Biochemist: The target is a bacterial PilZ domain-containing protein: MLAPNHAARAMNAERLSSSERTSRQAERSYVQIGVRVRRPGETWFNSRVMDLSLTGFRLQSFMKLTVGGDLWVMLPGFEGRRARVLWTRAHESGCAFERPLHPAILDHLVRLHGKRSA

The starting nanobody, numbered sequentially, is: EVQLVESGGGLVQPGGSLRLSCAASGRTSSIFLMAWYRQAPGKGRELVAGISSEGGHIYADSVKGRFTISRDNAKNTLYLQMNSLRPEDTAVYYCAAILPRDEPPIGGNPSDYDYWGQGTLVTVSS

Computed backbone of the complex, before any changes:
Amino acid sequence: MLAPNHAARAMNAERLSSSERTSRQAERSYVQIGVRVRRPGETWFNSRVMDLSLTGFRLQSFMKLTVGGDLWVMLPGFEGRRARVLWTRAHESGCAFERPLHPAILDHLVRLHGKRSA
Amino acid sequence: EVQLVESGGGLVQPGGSLRLSCAASGRTSSIFLMAWYRQAPGKGRELVAGISSEGGHIYADSVKGRFTISRDNAKNTLYLQMNSLRPEDTAVYYCAAILPRDEPPIGGNPSDYDYWGQGTLVTVSS
Repeated sequence: MLAPNHAARAMNAERLSSSERTSRQAERSYVQIGVRVRRPGETWFNSRVMDLSLTGFRLQSFMKLTVGGDLWVMLPGFEGRRARVLWTRAHESGCAFERPLHPAILDHLVRLHGKRSA
Repeated sequence: EVQLVESGGGLVQPGGSLRLSCAASGRTSSIFLMAWYRQAPGKGRELVAGISSEGGHIYADSVKGRFTISRDNAKNTLYLQMNSLRPEDTAVYYCAAILPRDEPPIGGNPSDYDYWGQGTLVTVSS
């Protein structure tokens, strides 16, 4: 722990100021956001984002996705933005945004679509 | 209990090449995703390249066409071939891995990774 993640835990000095597991350096928010997604050159397909962070999202979709492939995602209220598929498992995929979301966009979406029962 | 050990860093002139290796040991059959990250001075860690257990490669735009990720499953070793190196590639390069779980993390954030190597320094300078 110390050596491998010391730099990550070094930027973690303030991470221990919060009581929730994910709130120390919480960049991932559990959500249920209806989105539209497409591969380049294809039509949009309805899907759902289950986790969202500044740098990426976890997608639940019946669309076939290929690791390393490009994906366009339309978050509610915003134009389509480019992402890449990092992994797939069954009908889930982990995807990284080409450019991180502005923090205000993340805050907006989490405020509107975050899990309230969580 | 996975251990990751990077090697292959060093000093190289612009335009040169290096091959980084990451030897994985322990319960390596359980690794879900492996990646190379890098951290330049004064910056956060950024994803350079990734490879999933189901195959498929991803690259940061800044390294596409110059870097190649590969994995030798028999040796449990992840490689990063870096060609046409530039001064902006100067960074500590880290190998990282995510274990399988019922709710896998996104994989785009350093905080998603369960194991990290110690890092290997790559300096690209005249």

Structural biologist: All structures and outcomes here are computed predictions, with no experimental confirmation.

Biochemist: Is binding lost with G55A in CDR2 plus G108P in CDR3?

Structural biologist: Yes, predicted binding declines sharply. The binder's Gly55 has no consistent partner, while Gly108 forms a backbone hydrogen bond to target Thr55. The candidate cannot be placed reliably. Either substitution might restrict a loop, but their effects cannot be separated.

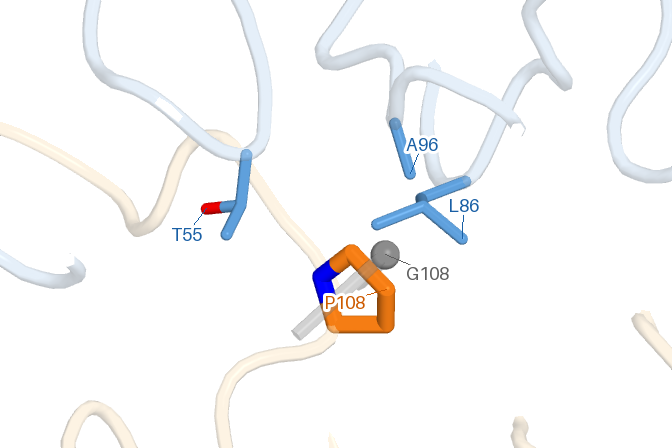
G108P near target Thr55, Leu86 and Ala96, with the old residue gray, the new orange and the target blue. In every panel, a dashed line is a polar contact in that particular model; the text counts only contacts that most of the models share.

Biochemist: Is E103L, in CDR3, an upgrade or a downgrade?

Structural biologist: A predicted downgrade. Glu103 rests against target Tyr30 and forms a salt bridge with Arg58, despite the like-charged Asp51 nearby. Leucine cannot pair charges, but with no dependable model of this complex, the cause stays open.

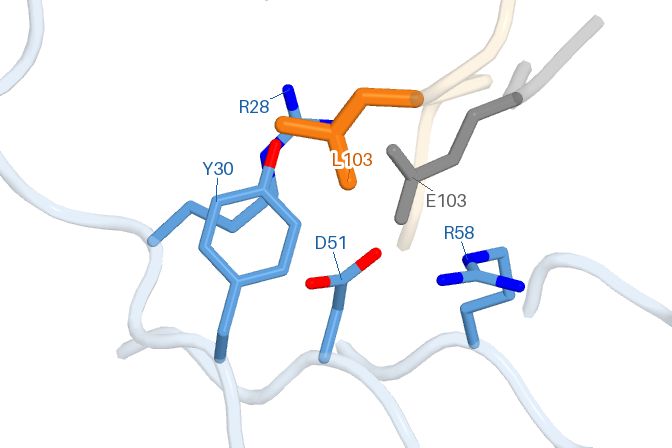
E103L overlaid on the earlier pose, with target Arg28, Tyr30, Asp51 and Arg58.

Biochemist: Is L33G, in CDR1, deleterious?

Structural biologist: Yes, severely so in the prediction, which finds no convincing pose. Leu33 only grazes target Leu86 and Trp87, so contacts explain little. Its bulk may support the binding loops.

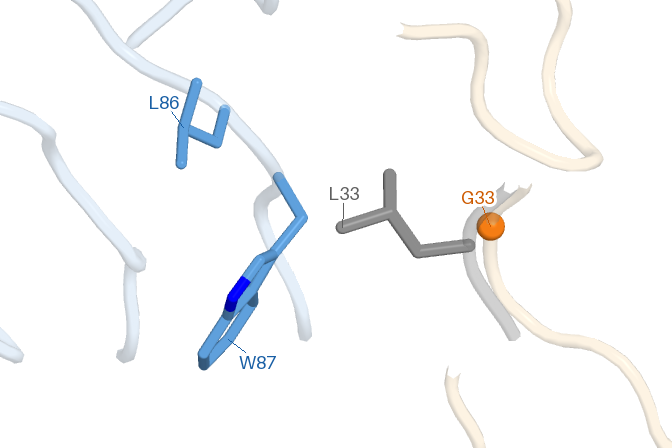
L33G overlaid on the earlier pose, with target Leu86 and Trp87.

Biochemist: Would G107V, in CDR3, make a stronger or weaker candidate?

Structural biologist: Much weaker, the model suggests. Gly107 just brushes target Leu86, and with valine the binder's placement is uncertain. Perhaps the loop cannot accommodate a side chain here.

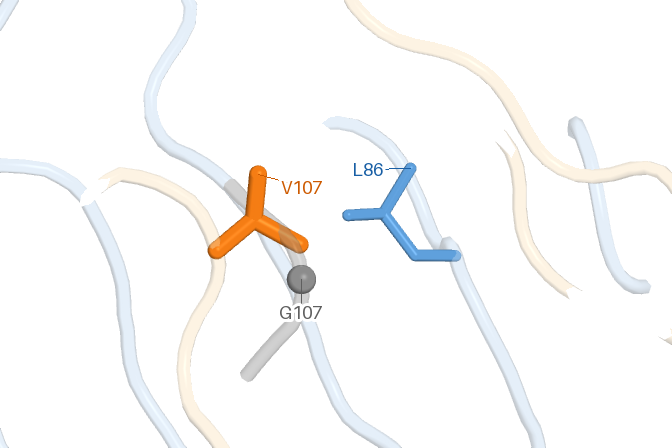
G107V beside target Leu86.

Biochemist: Is binding lost with P104F, also in CDR3?

Structural biologist: Yes, computed binding declines. Pro104 lies against target Trp87 and Arg89, whereas phenylalanine yields no reliable arrangement. Proline's compact, rigid ring probably helps shape the loop.

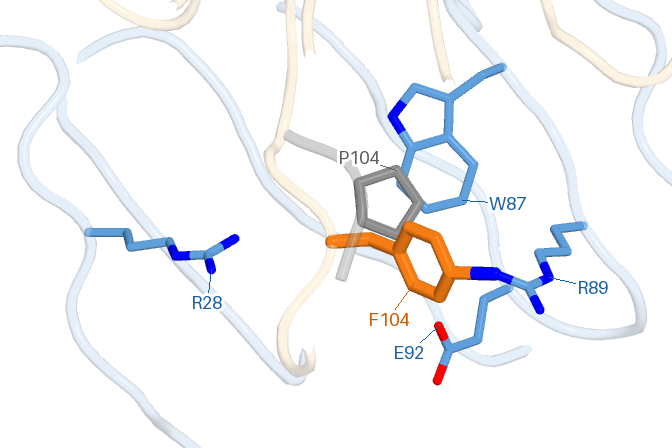
P104F with target Arg28, Trp87, Arg89 and Glu92.

Biochemist: Are I58F and Y59F together, in CDR2, an upgrade or a downgrade?

Structural biologist: A large predicted upgrade, and this candidate replaces the start as the baseline. Residue 58 still meets target Arg84 and Leu86, and residue 59 keeps its backbone hydrogen bond to Arg84. Elsewhere, binder Leu47 gains contact with target Leu86 and binder Lys64 leaves the like-charged target Arg82, though binder Glu103 loses target Tyr30. Better nonpolar packing around Leu86 may explain it, but neither substitution can be credited alone.

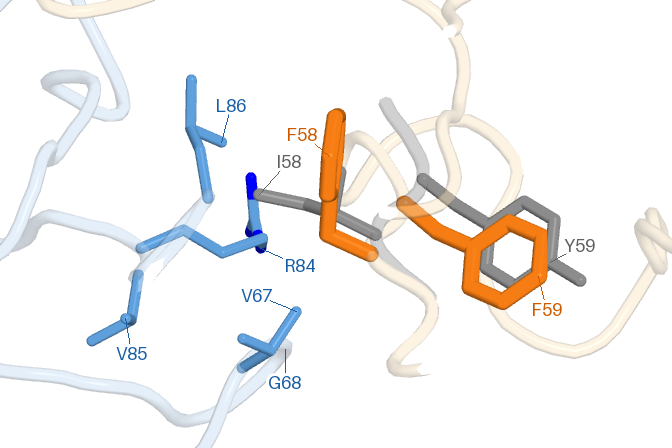
I58F and Y59F with target Val67, Arg84, Val85 and Leu86.

Biochemist: Is S52Q, in CDR2, deleterious?

Structural biologist: No, it is predicted to be advantageous, and joins the baseline. Ser52 hardly reaches target Val67 and Leu86. Glutamine lies against target Trp87 and hydrogen-bonds to the Thr88 backbone, so its extra length seems useful.

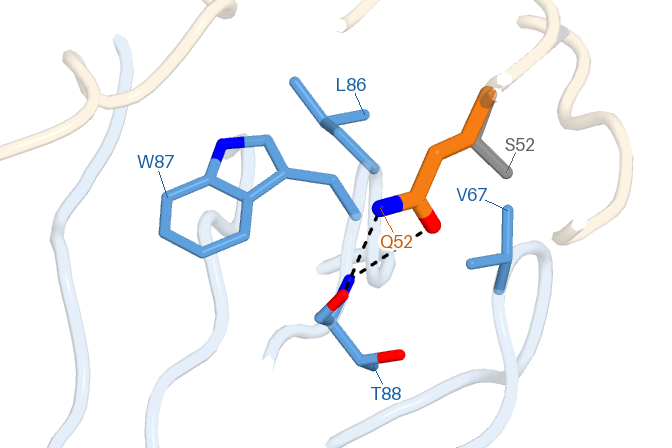
S52Q with target Val67, Leu86, Trp87 and Thr88.

Biochemist: Would P104W with D112W, both in CDR3, be stronger or weaker?

Structural biologist: Far weaker, by prediction. Trp104 keeps proline's contacts with target Trp87 and Arg89 and adds a backbone hydrogen bond to Arg28. Trp112 leans on target Arg24 and Arg28, where aspartate only skims Arg24. But the binder shifts, losing its Asp61 salt bridge to target Arg82 and backbone hydrogen bonds to target Arg89 and Trp87. Those losses apparently outweigh the gains, and either substitution could be responsible.

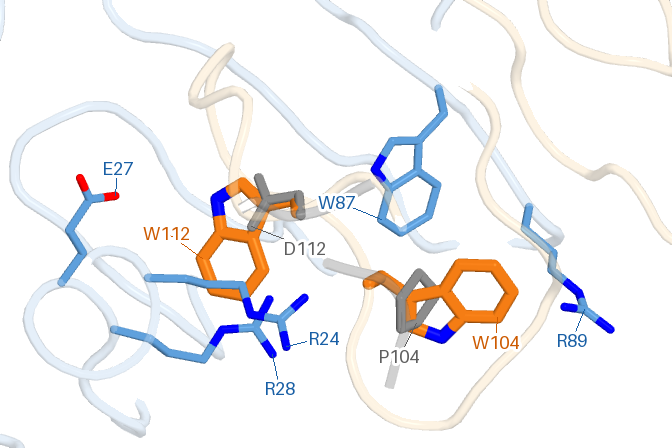
P104W and D112W near target Arg24, Arg28, Trp87 and Arg89, with the old binder overlaid on the new pose.

Biochemist: Is binding lost with D114I, late in CDR3?

Structural biologist: Yes, modelled binding falls steeply, leaving no trustworthy pose. Asp114 has only glancing contact with target Arg24, so the interface doesn't explain the drop.

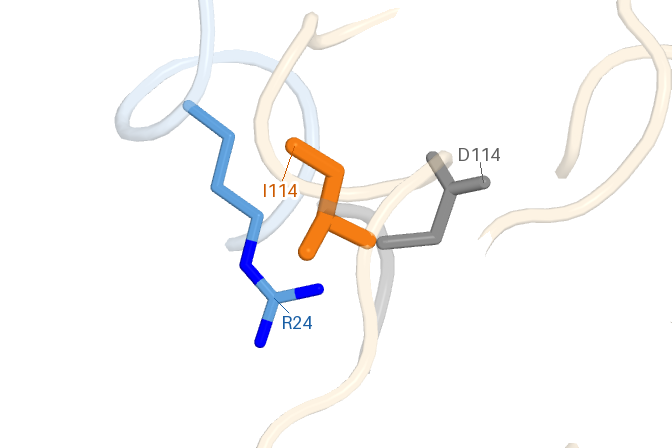
D114I overlaid on the earlier pose, beside target Arg24.

Biochemist: Is I106K, in CDR3, an upgrade or a downgrade?

Structural biologist: A large predicted downgrade. Ile106 sits against target Asp51, Gly56 and Phe57, with a backbone hydrogen bond to Trp87. Lysine retains only Asp51 and presses against the target's positive Arg28. The pose moves, and binder Arg101 loses its backbone bond to target Arg89. Charge repulsion plausibly contributes.

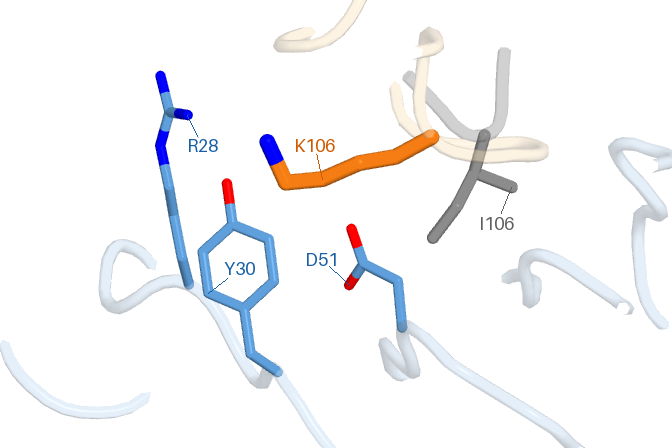
I106K near target Arg28, Tyr30 and Asp51, with the old binder overlaid on the new pose.

Biochemist: Is I106H deleterious?

Structural biologist: No, the model finds it advantageous, so it enters the baseline. In a shifted pose, histidine gives up isoleucine's links to target Asp51 and Trp87 but nestles against Thr55, Gly56, Phe57, Gly94 and Cys95. It hydrogen-bonds to target Ser53, Thr55 and the Gly56 backbone, while binder Glu103 and Pro105 gain contacts with target Arg28. A flat ring with polar nitrogens seems to suit this partly polar pocket.

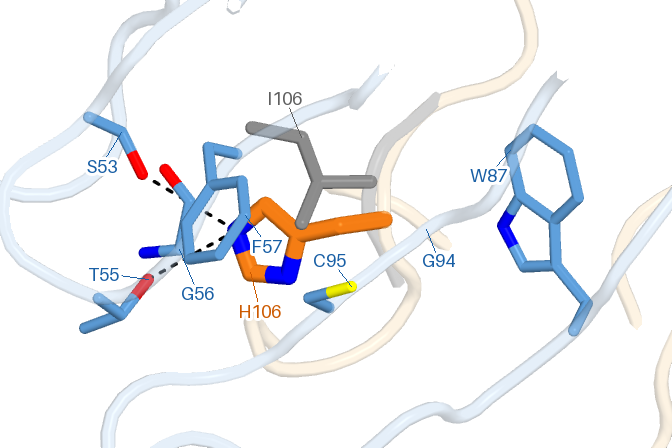
I106H among target Ser53, Thr55, Gly56, Phe57, Gly94 and Cys95.

Biochemist: Would F32L, in CDR1, be stronger or weaker?

Structural biologist: Neither; it is predicted to be about equivalent, so Phe32 stays. Both side chains touch target Trp87, suggesting either hydrophobe serves. Binder His106 gains a backbone bond to that tryptophan, while binder Leu33 and Leu47 lose contact with target Trp87 and Leu86, respectively.

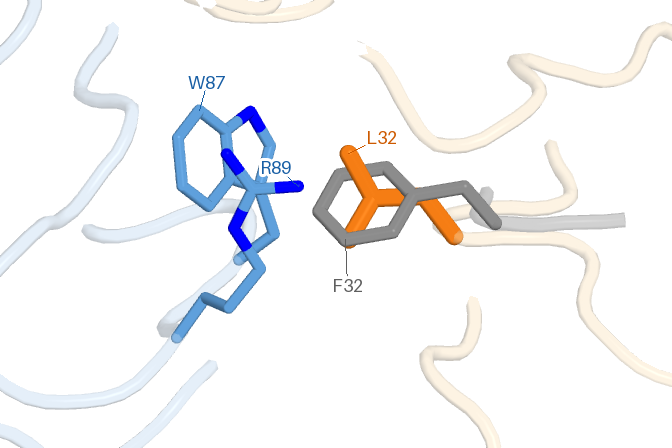
F32L with target Trp87 and Arg89.

Biochemist: Is binding lost with H57W, in CDR2?

Structural biologist: No, predicted binding is roughly preserved, and the baseline stands. Either ring only skirts target Val67 and Gly68, so the position looks peripheral. Binder Glu103 loses a salt bridge to target Arg116 at no evident cost.

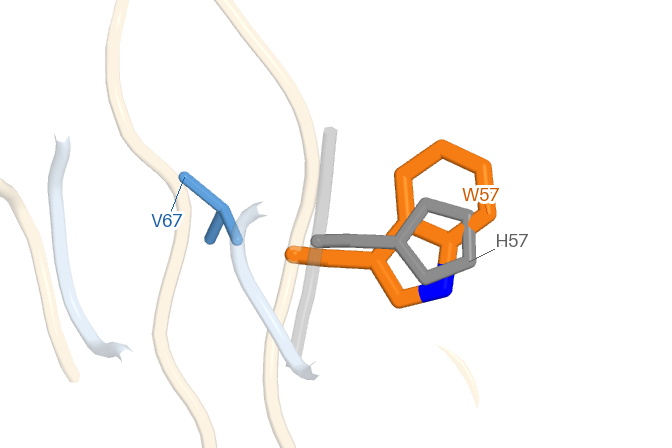
H57W beside target Val67.

Biochemist: Is E103G an upgrade or a downgrade?

Structural biologist: Neither; a sideways move in the model, and not carried forward. Glycine keeps the backbone hydrogen bond to target Arg28 but drops glutamate's packing against Arg58 and its salt bridges to Arg58 and Arg116. The charge therefore seems dispensable here. Leucine's setback may reflect its hydrophobic bulk or the different baseline.

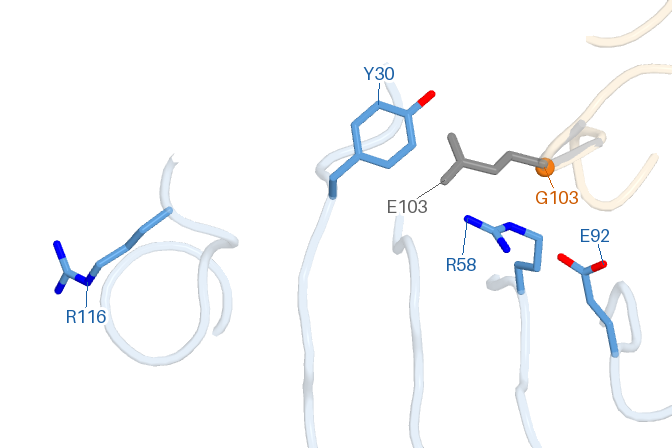
E103G with target Tyr30, Arg58, Glu92 and Arg116.

Biochemist: Is G107R deleterious?

Structural biologist: Yes, it is predicted to be highly deleterious, with no settled pose. Glycine's faint contact with target Leu86 cannot account for that. As with valine, limited room or backbone geometry may be the problem.

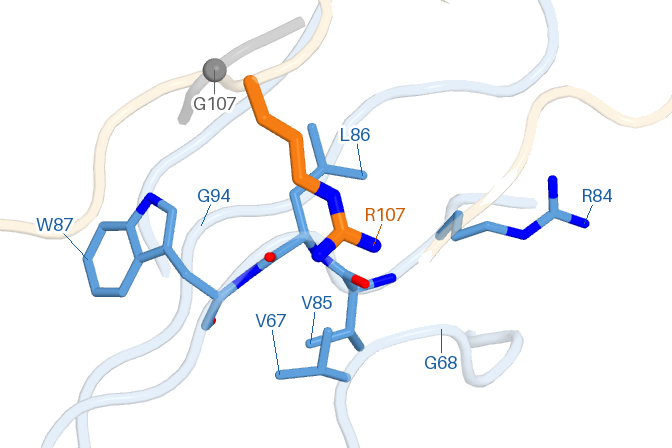
G107R overlaid on the earlier pose, with target Val67, Arg84, Leu86 and Trp87.

Biochemist: Would H106L make a stronger or weaker candidate?

Structural biologist: Much weaker, according to the prediction. Leucine contacts target Gly56, Phe57 and Arg58 and makes a backbone bond to Trp87, but lacks histidine's hydrogen bonds to Ser53, Thr55 and Gly56. Binder Leu33 and Glu103 also lose contacts. Nonpolar bulk alone seems a poor replacement.

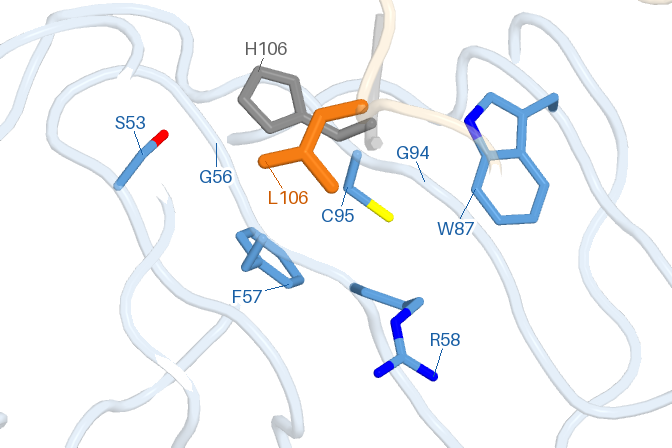
H106L with target Ser53, Gly56, Phe57, Arg58 and Trp87.

Biochemist: Which design ranks best overall?

Structural biologist: The one carrying S52Q, I58F, Y59F and I106H, with a confidently modelled interface and far better predicted binding than the start: EVQLVESGGGLVQPGGSLRLSCAASGRTSSIFLMAWYRQAPGKGRELVAGIQSEGGHFFADSVKGRFTISRDNAKNTLYLQMNSLRPEDTAVYYCAAILPRDEPPHGGNPSDYDYWGQGTLVTVSS

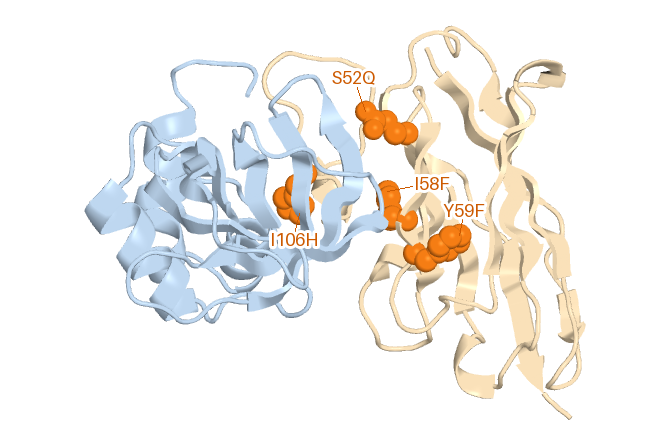
The final complex, with the target pale blue, the binder pale orange and the substituted side chains as orange spheres.

Biochemist: What does this target want from a binder?

Structural biologist: The predictions favor covering the target strand around Leu86 and Trp87 with hydrophobic side chains at binder positions 32, 33, 47 and 58, with Phe58 and Phe59 favored as a pair. They also favor glutamine at 52 to reach the target's Thr88 backbone, and histidine at 106 to combine packing with hydrogen bonds to target Ser53 and Thr55. Backbone hydrogen bonds from binder residues 59, 101 and 105 line the strand, and binder Asp61 pairs with target Arg82 and Arg84.

In the binder, they favor keeping Leu33, Pro104, Gly107 and Asp114, and avoiding lysine or leucine at 106, G55A with G108P, and paired tryptophans at 104 and 112. Leucine at 103 fares poorly in the starting design, whereas glycine there, leucine at 32 and tryptophan at 57 each appear tolerated in the final one.